Mutating a minibinder against a minor capsid protein

The target is a minor capsid protein, modelled with this sequence: MDLLERLAASINKVPNLPMKCTLGYLTAADSLSLYPLPGSRVLDEDYAGNQQWQMNYEVGMRTKNQQQANTTLWLVSQALDVLTADDLVSSNGSFEFESLTINGQPSISEQDTQGYSTYQLSFSVIVNTFTGAE

The starting minibinder has this sequence: GKNLKLRRMRMSKKRLKSLARYIKRKRGEKPIDDLNEESIKIYKKVLKEYYKKRGYLIEIIVDLN

Predicted starting complex, target first:
Amino acid sequence: MDLLERLAASINKVPNLPMKCTLGYLTAADSLSLYPLPGSRVLDEDYAGNQQWQMNYEVGMRTKNQQQANTTLWLVSQALDVLTADDLVSSNGSFEFESLTINGQPSISEQDTQGYSTYQLSFSVIVNTFTGAE
Amino acid sequence: GKNLKLRRMRMSKKRLKSLARYIKRKRGEKPIDDLNEESIKIYKKVLKEYYKKRGYLIEIIVDLN
Repeated sequence: MDLLERLAASINKVPNLPMKCTLGYLTAADSLSLYPLPGSRVLDEDYAGNQQWQMNYEVGMRTKNQQQANTTLWLVSQALDVLTADDLVSSNGSFEFESLTINGQPSISEQDTQGYSTYQLSFSVIVNTFTGAE
Repeated sequence: GKNLKLRRMRMSKKRLKSLARYIKRKRGEKPIDDLNEESIKIYKKVLKEYYKKRGYLIEIIVDLN
């Protein structure tokens, strides 16, 4: 299922991002990353074996520039919140987008000894998956 | 004909739309993105045809939430 790749592509369409959003966890330098969270699960299964999934994700930003991080994650949050099923089309037909929910305001950590803070935005995506042949 | 299994399916409008859009994409048809009454009727028809081919005569109940 290529949902993570499609989400990253959508995030990278946001104008005026200070850096590219990459897949995987945050690095030791300035970074903006998208990665899965624990707790993803099947919500329902129908008579044909099609499944409804809740997929949990987080966008993290590590930076010394707190104002830039707040602005960036706000822009990302607004862009995610308005995604439609036409914005998130699987390249291999492995899922169909249903909805996306922002789980709250970005959270921030205290600065570390190098002056970096980590900003995090969590969200959940509901998708439908189809495993049977036609 | 086969004897169809009578089943009831309960789902939200958003899930009904999502399932119908997948089926239309697989058929090479242009997907519909509206949640109005006319679109909901189309989505139900798409799903009913899909499940009928799989041996089910379904009744679709759309949740308010």

Every structure and every effect on binding described here is inferred by computation, not observed in an experiment.

What does p.Arg21Lys do in the binder's first helix? Arg21 rests against the target's Ala85 and Glu96 and forms salt bridges with Asp86 and Glu96. Computed binding goes down, so the starting design remains the parent, the best design so far and the base for the next mutation. The variant cannot be placed on the target with confidence. Lysine keeps the charge, but it may span the two acids less well than arginine's broad guanidinium group.

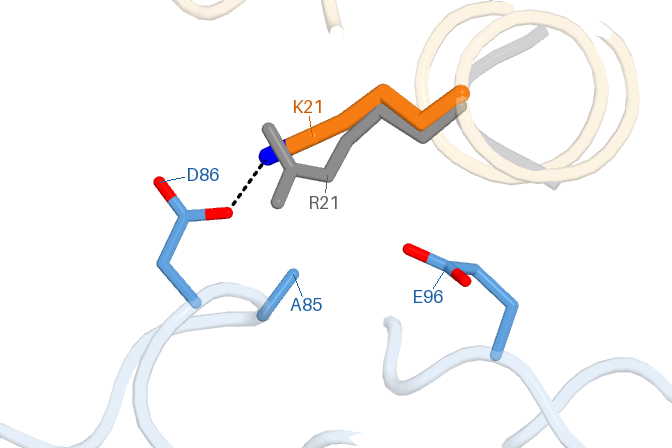
The p.Arg21Lys site, with the old side chain in gray, the new one in orange, and target residues Ala85, Asp86 and Glu96 in blue. Only one of the repeated predictions is pictured each time, with dashes for its possible hydrogen bonds; the text counts only contacts that most of the models share.

How does p.Leu19Met fare in the same helix? Leu19 lies against the target's Asn128 and Phe130. The mutation is predicted to be advantageous, and this design becomes the parent. Met19 keeps both partners, and binder Arg25 gains packing against target Glu96. A flexible, unbranched side chain probably follows this surface more closely.

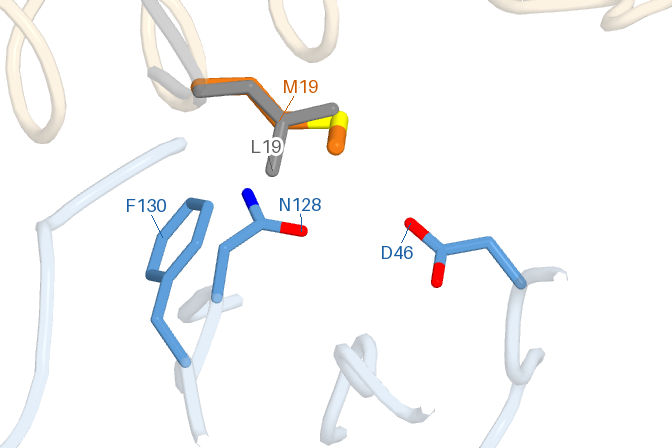
The p.Leu19Met site with target residues Asp46, Asn128 and Phe130.

Can the first helix take p.Ser18Arg? Ser18 hydrogen-bonds to the target's backbone at Glu96 and Phe97, bonds to Asn128 as well, and sits against Glu98. Computed binding goes down sharply, and the parent is kept. No reliable bound arrangement emerges, plausibly because arginine is too large for a position so close to the target's strand.

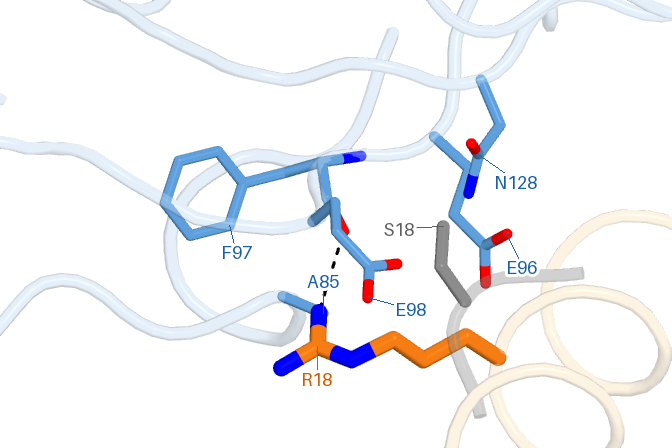
The p.Ser18Arg site with target residues Glu96, Phe97, Glu98 and Asn128.

What about p.Ser18Asn, which offers a compact amide to serine's hydrogen-bond partners? It is predicted to be severely damaging. Asn18 touches target Glu96 and still bonds to the Phe97 backbone, but the bonds to Glu96 and Asn128 disappear. Binder Arg21 and Arg25 also lose packing, which suggests that even modest extra bulk displaces the helix.

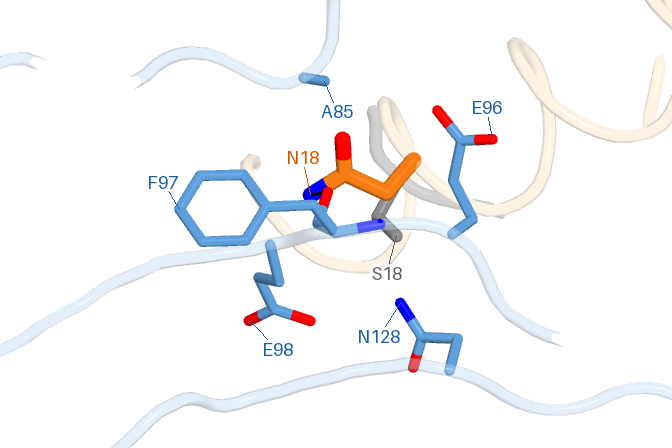
The p.Ser18Asn site with target residues Ala85, Glu96, Phe97 and Asn128.

Does p.Lys26Arg matter, further along the first helix? Lys26 leans on the target's Glu134. Computed binding is essentially unchanged, and the parent stays. Arg26 only grazes target residues Gly132, Ala133 and Glu134, so this is probably the rim of the interface.

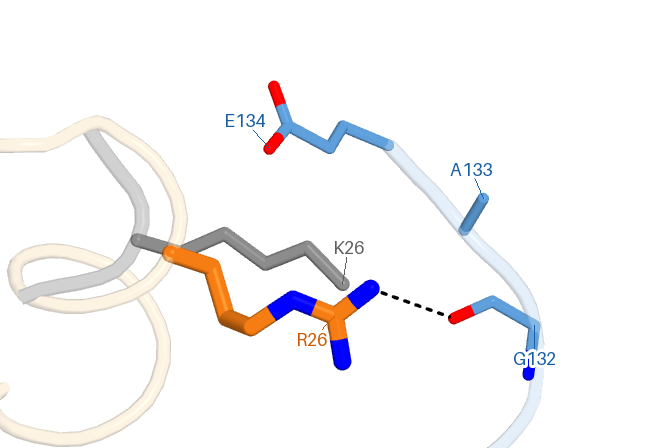
The p.Lys26Arg site with target residues Gly132, Ala133 and Glu134.

What happens with p.Tyr22Lys? Tyr22, on the first helix, lays its ring against the target's Glu96 and Phe130. Computed binding goes down steeply, and the variant has no dependable placement. Although a positive charge might seem to suit Glu96, lysine likely cannot replace the broad surface of an aromatic ring.

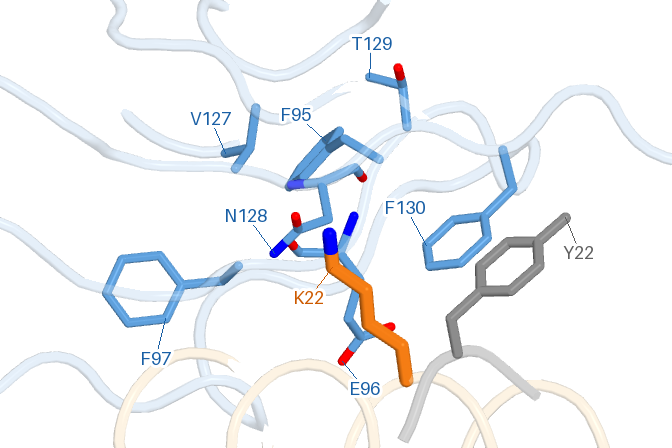
The p.Tyr22Lys variant laid onto the parent's pose, with target residues including Glu96, Asn128 and Phe130.

How does an acid behave in p.Ser18Glu? The mutation removes the hydroxyl that bonds to the target's Asn128 and its backbone at Glu96 and Phe97. It is predicted to be highly damaging, and the modelled complex is uncertain. Size is again a likely cause, perhaps compounded by repulsion from target Glu96 and Glu98.

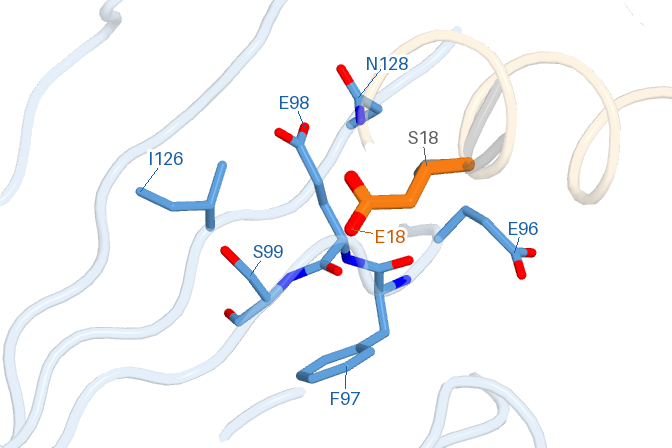
The p.Ser18Glu variant laid onto the parent's pose, with target residues Glu96, Phe97, Glu98 and Asn128.

What follows from p.Tyr56Phe, in the loop after the binder's second helix? Tyr56 sits against the target's Tyr47 and hydrogen-bonds to its backbone. Computed binding goes up, making this design the new parent. Phe56 gives up the hydrogen bond but contacts both Tyr47 and Ala48. This target loop seems to reward nonpolar contact here more than that polar bond.

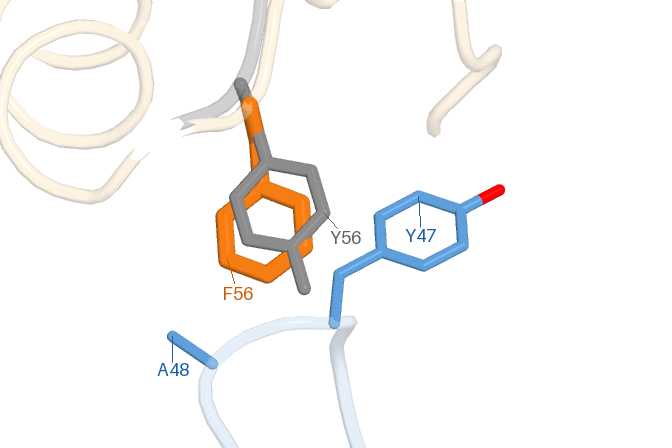
The p.Tyr56Phe site with target residues Tyr47 and Ala48.

Where does p.Met19Ile lead? Met19 meets the target's Asn128 and Phe130 from the first helix. Computed binding goes down a long way, so methionine stays. Ile19 reaches Phe130 but no longer Asn128. Unlike leucine and methionine, isoleucine branches right beside the backbone, which may keep it from covering both residues.

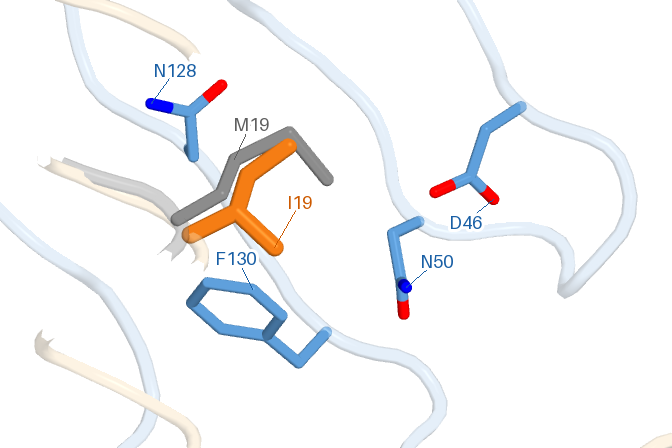
The p.Met19Ile site with target residues Asp46, Asn50, Asn128 and Phe130.

What is the effect of p.Arg15Trp, also in the first helix? Arg15 lies along the target's Asp44, Gln52 and Glu98, with a salt bridge to Asp44 and a hydrogen bond to Asn128. The mutation is predicted to be very damaging. Its new contacts cannot be assigned reliably, but a bulky, neutral ring is presumably a poor match for this acidic patch.

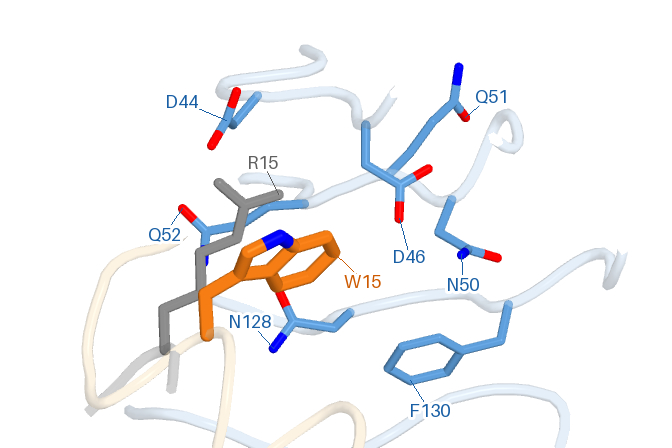
The p.Arg15Trp site with target residues Asp44, Asp46, Gln52 and Asn128.

How do p.Arg15Thr and p.Arg21His work together? In the parent, Arg15 pairs with target Asp44, and Arg21 with target Asp86 and Glu96. Computed binding goes down heavily, with no trustworthy model of the complex. Losing positive charge at both acidic patches is a plausible cause, though the blame cannot be divided between the mutations.

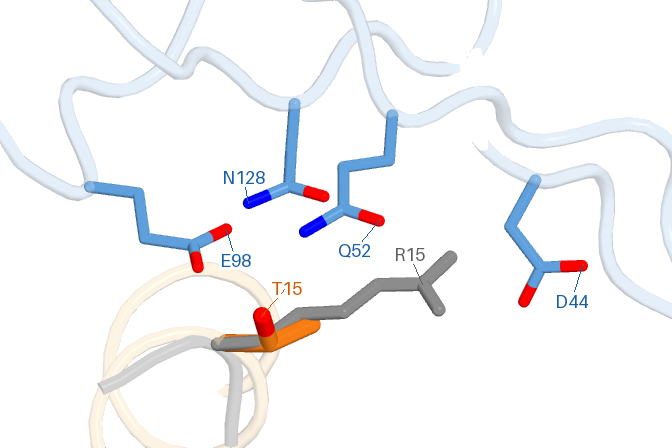
The p.Arg15Thr site, with the variant laid onto the parent's pose beside target residues Asp44, Gln52, Glu98 and Asn128.

What does p.Tyr22Lys do now that the parent carries Phe56? Tyr22 still rests on the target's Glu96 and Phe130. Once more the mutation is predicted to be severely damaging, and the binder's position is unresolved. The improved loop apparently cannot make up for the missing ring.

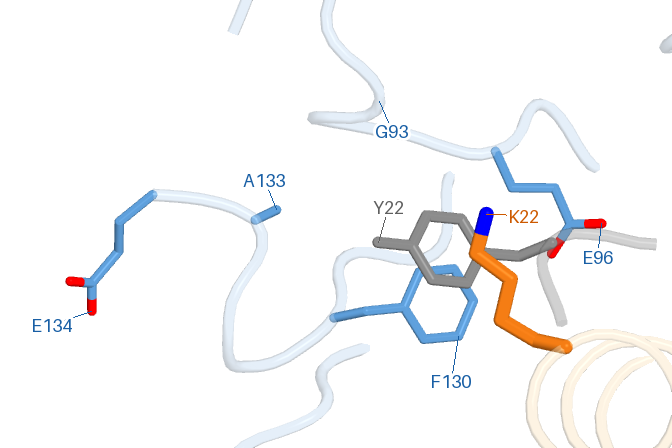
The p.Tyr22Lys site with target residues Gly93, Glu96 and Phe130.

How does the binder's first strand respond to p.Arg7Leu? Arg7 lies against the target's Tyr47. Computed binding goes down sharply. Leu7 has no lasting contact with the target, binder Arg8 loses its backbone hydrogen bond to Tyr47, and binder Met9 leaves Asp46 and Tyr47. A new contact between binder Tyr50 and target Phe130 does not compensate. Arginine's long reach to the tyrosine may hold this whole strand in place.

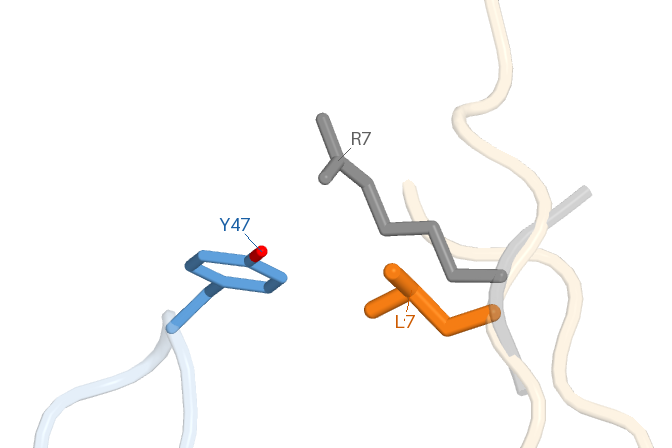
The p.Arg7Leu site with target residue Tyr47.

What does an aromatic ring do in p.Lys26Phe? In this parent, Lys26 only brushes the target's Ala133. The mutation is predicted to be tolerated, with no clear gain, and is not carried forward. Phe26 settles against target Glu134, but contact at this edge seems to count for little.

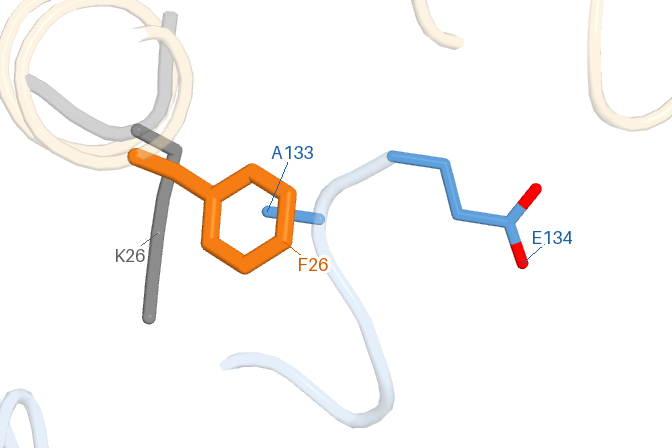
The p.Lys26Phe site with target residues Ala133 and Glu134.

What comes of pairing the loop mutations p.Asn36Ser and p.Phe56Leu? Asn36 has no stable target contact, while Phe56 touches the target's Tyr47 and Ala48. Computed binding goes up, and both mutations enter the parent. Ser36 likewise has no regular partner, Leu56 keeps both of its own, and Ile58 on the binder's second strand now meets Tyr47. Meanwhile, binder Arg8 and Arg15 lose their hydrogen bonds to target Tyr47 and Asn128, respectively. Better nonpolar packing around Tyr47 could explain the gain, but neither mutation is tested alone.

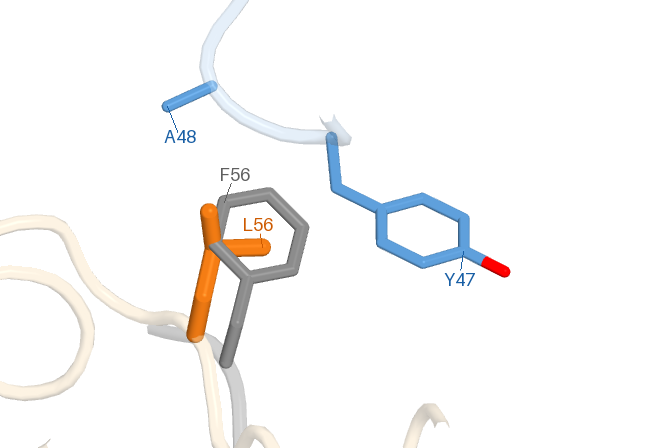
The p.Phe56Leu site with target residues Tyr47 and Ala48.

How does p.Tyr22Phe combine with p.Arg54Met? Tyr22 now contacts the target's Gly93, Glu96 and Phe130, while Arg54 on the second helix just skims target Ala48. Computed binding holds about level, and the parent is retained. Phe22 keeps the same partners, and Met54 makes fuller contact with Ala48. The ring at position 22 seems to matter more than its hydroxyl, although the two mutations could be offsetting each other.

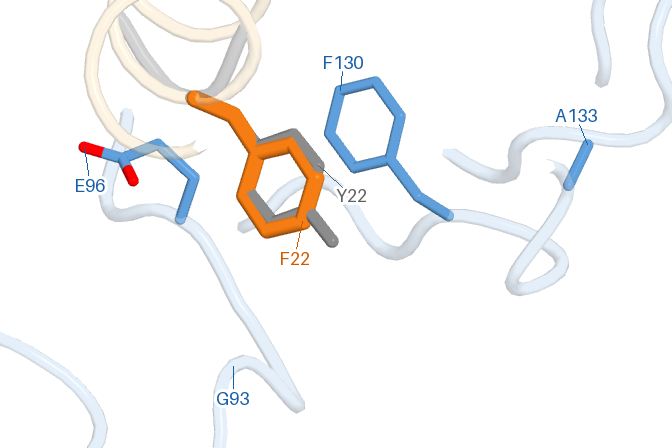
The p.Tyr22Phe site with target residues Gly93, Glu96 and Phe130.

What about p.Arg15Lys with p.Asp33Gln? Arg15 bridges to target Asp44 and lies along Gln52 and Glu98, while Asp33, in a binder loop, sits near the like charge of target Asp86. The pair is predicted to be strongly damaging. Yet Lys15 keeps the salt bridge and the contacts with Gln52 and Glu98, losing only the packing against Asp44. Gln33 removes the like-charge pairing and lightly touches target Thr84, Ala85 and Asp86. These contacts do not explain so large a drop, and either mutation could be responsible.

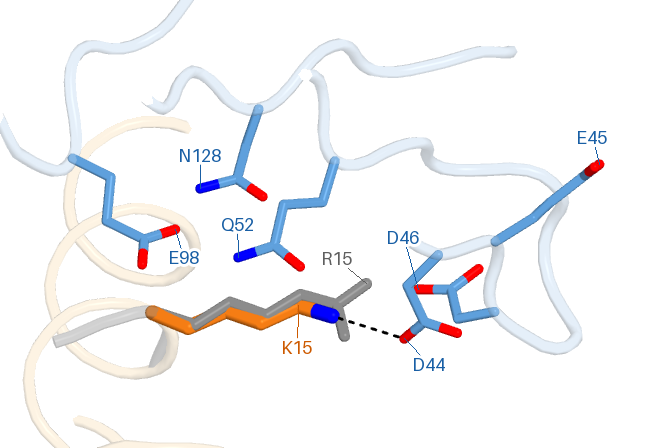
The p.Arg15Lys site with target residues Asp44, Gln52 and Glu98.

Does p.Arg8Lys make a difference in the first strand? Arg8 has only glancing contact with the target's Tyr47. The swap is predicted to be tolerated, leaving the parent in place. Lys8 is equally marginal, which suggests that this side chain contributes little to the interface.

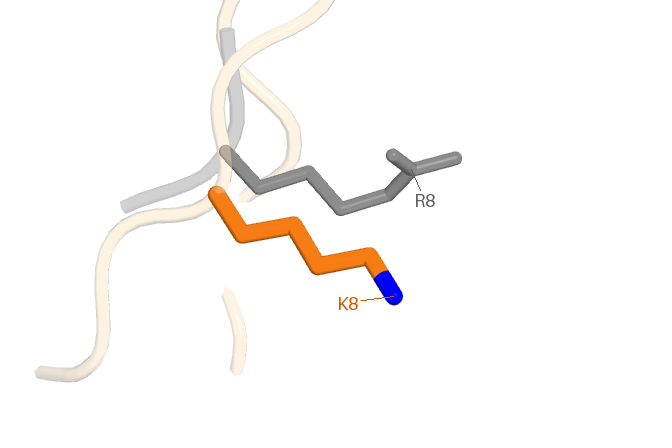
The p.Arg8Lys site, with no target residue close enough to be drawn.

What does p.Arg7Val do next door, where Arg7 rests on the target's Tyr47? Computed binding goes down steeply. Val7 makes no persistent target contact, binder Met9 again leaves Asp46 and Tyr47, and binder Arg25 loses its salt bridge to target Asp86. Binder Asp33 gains packing against Asp86 and a hydrogen bond to its backbone. As with leucine, a shorter nonpolar side chain seems unable to anchor the strand.

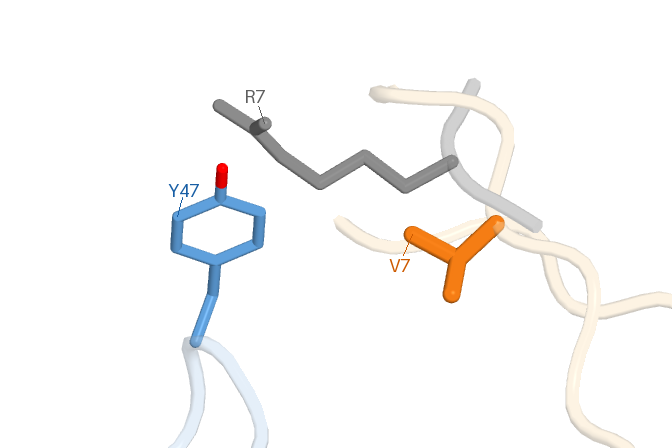
The p.Arg7Val site with target residue Tyr47.

The best design overall carries p.Leu19Met, p.Asn36Ser and p.Tyr56Leu, the last reached by way of phenylalanine. Its computed binding is far better than that of the starting design, and its interface is predicted with confidence.

Its sequence is: GKNLKLRRMRMSKKRLKSMARYIKRKRGEKPIDDLSEESIKIYKKVLKEYYKKRGLLIEIIVDLN

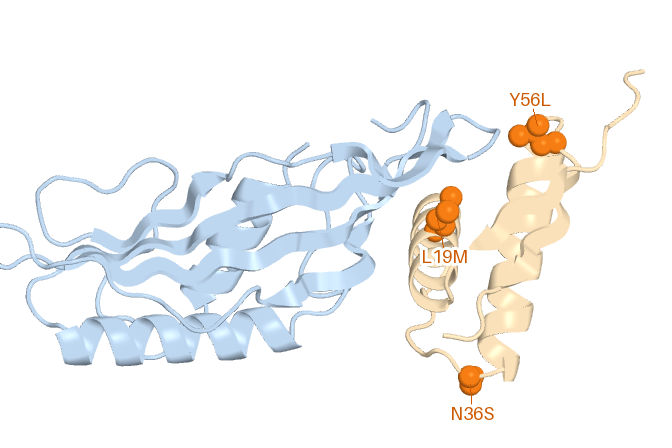
The final complex, with the target in pale blue, the binder in pale orange, and side chains that differ from the start as orange spheres.

For this target, the predictions favor a binder helix that presents arginines to acidic patches: Arg15 to target Asp44, and Arg21 and Arg25 to target Asp86 and Glu96. Between them, they favor a small serine at 18 that bonds to the target's backbone, a flexible methionine at 19 across target Asn128 and Phe130, and an aromatic ring at 22. Around the target's Tyr47 and Ala48, they favor binder Arg7 together with nonpolar packing from Met9, Leu56 and Ile58. Binder Tyr50 and Tyr51 add hydrogen bonds to target Asn50 and Asp46, though, like Met9, Arg25 and Ile58, they are never mutated.

The predictions argue against enlarging Ser18, placing isoleucine at 19, trading the ring at 22 for lysine, or replacing Arg7 with a shorter nonpolar residue. They also disfavor tryptophan at 15 and even the charge-preserving lysine at 21. Binder positions 8 and 26 look more forgiving, accepting the substitutions tried with little change in computed binding.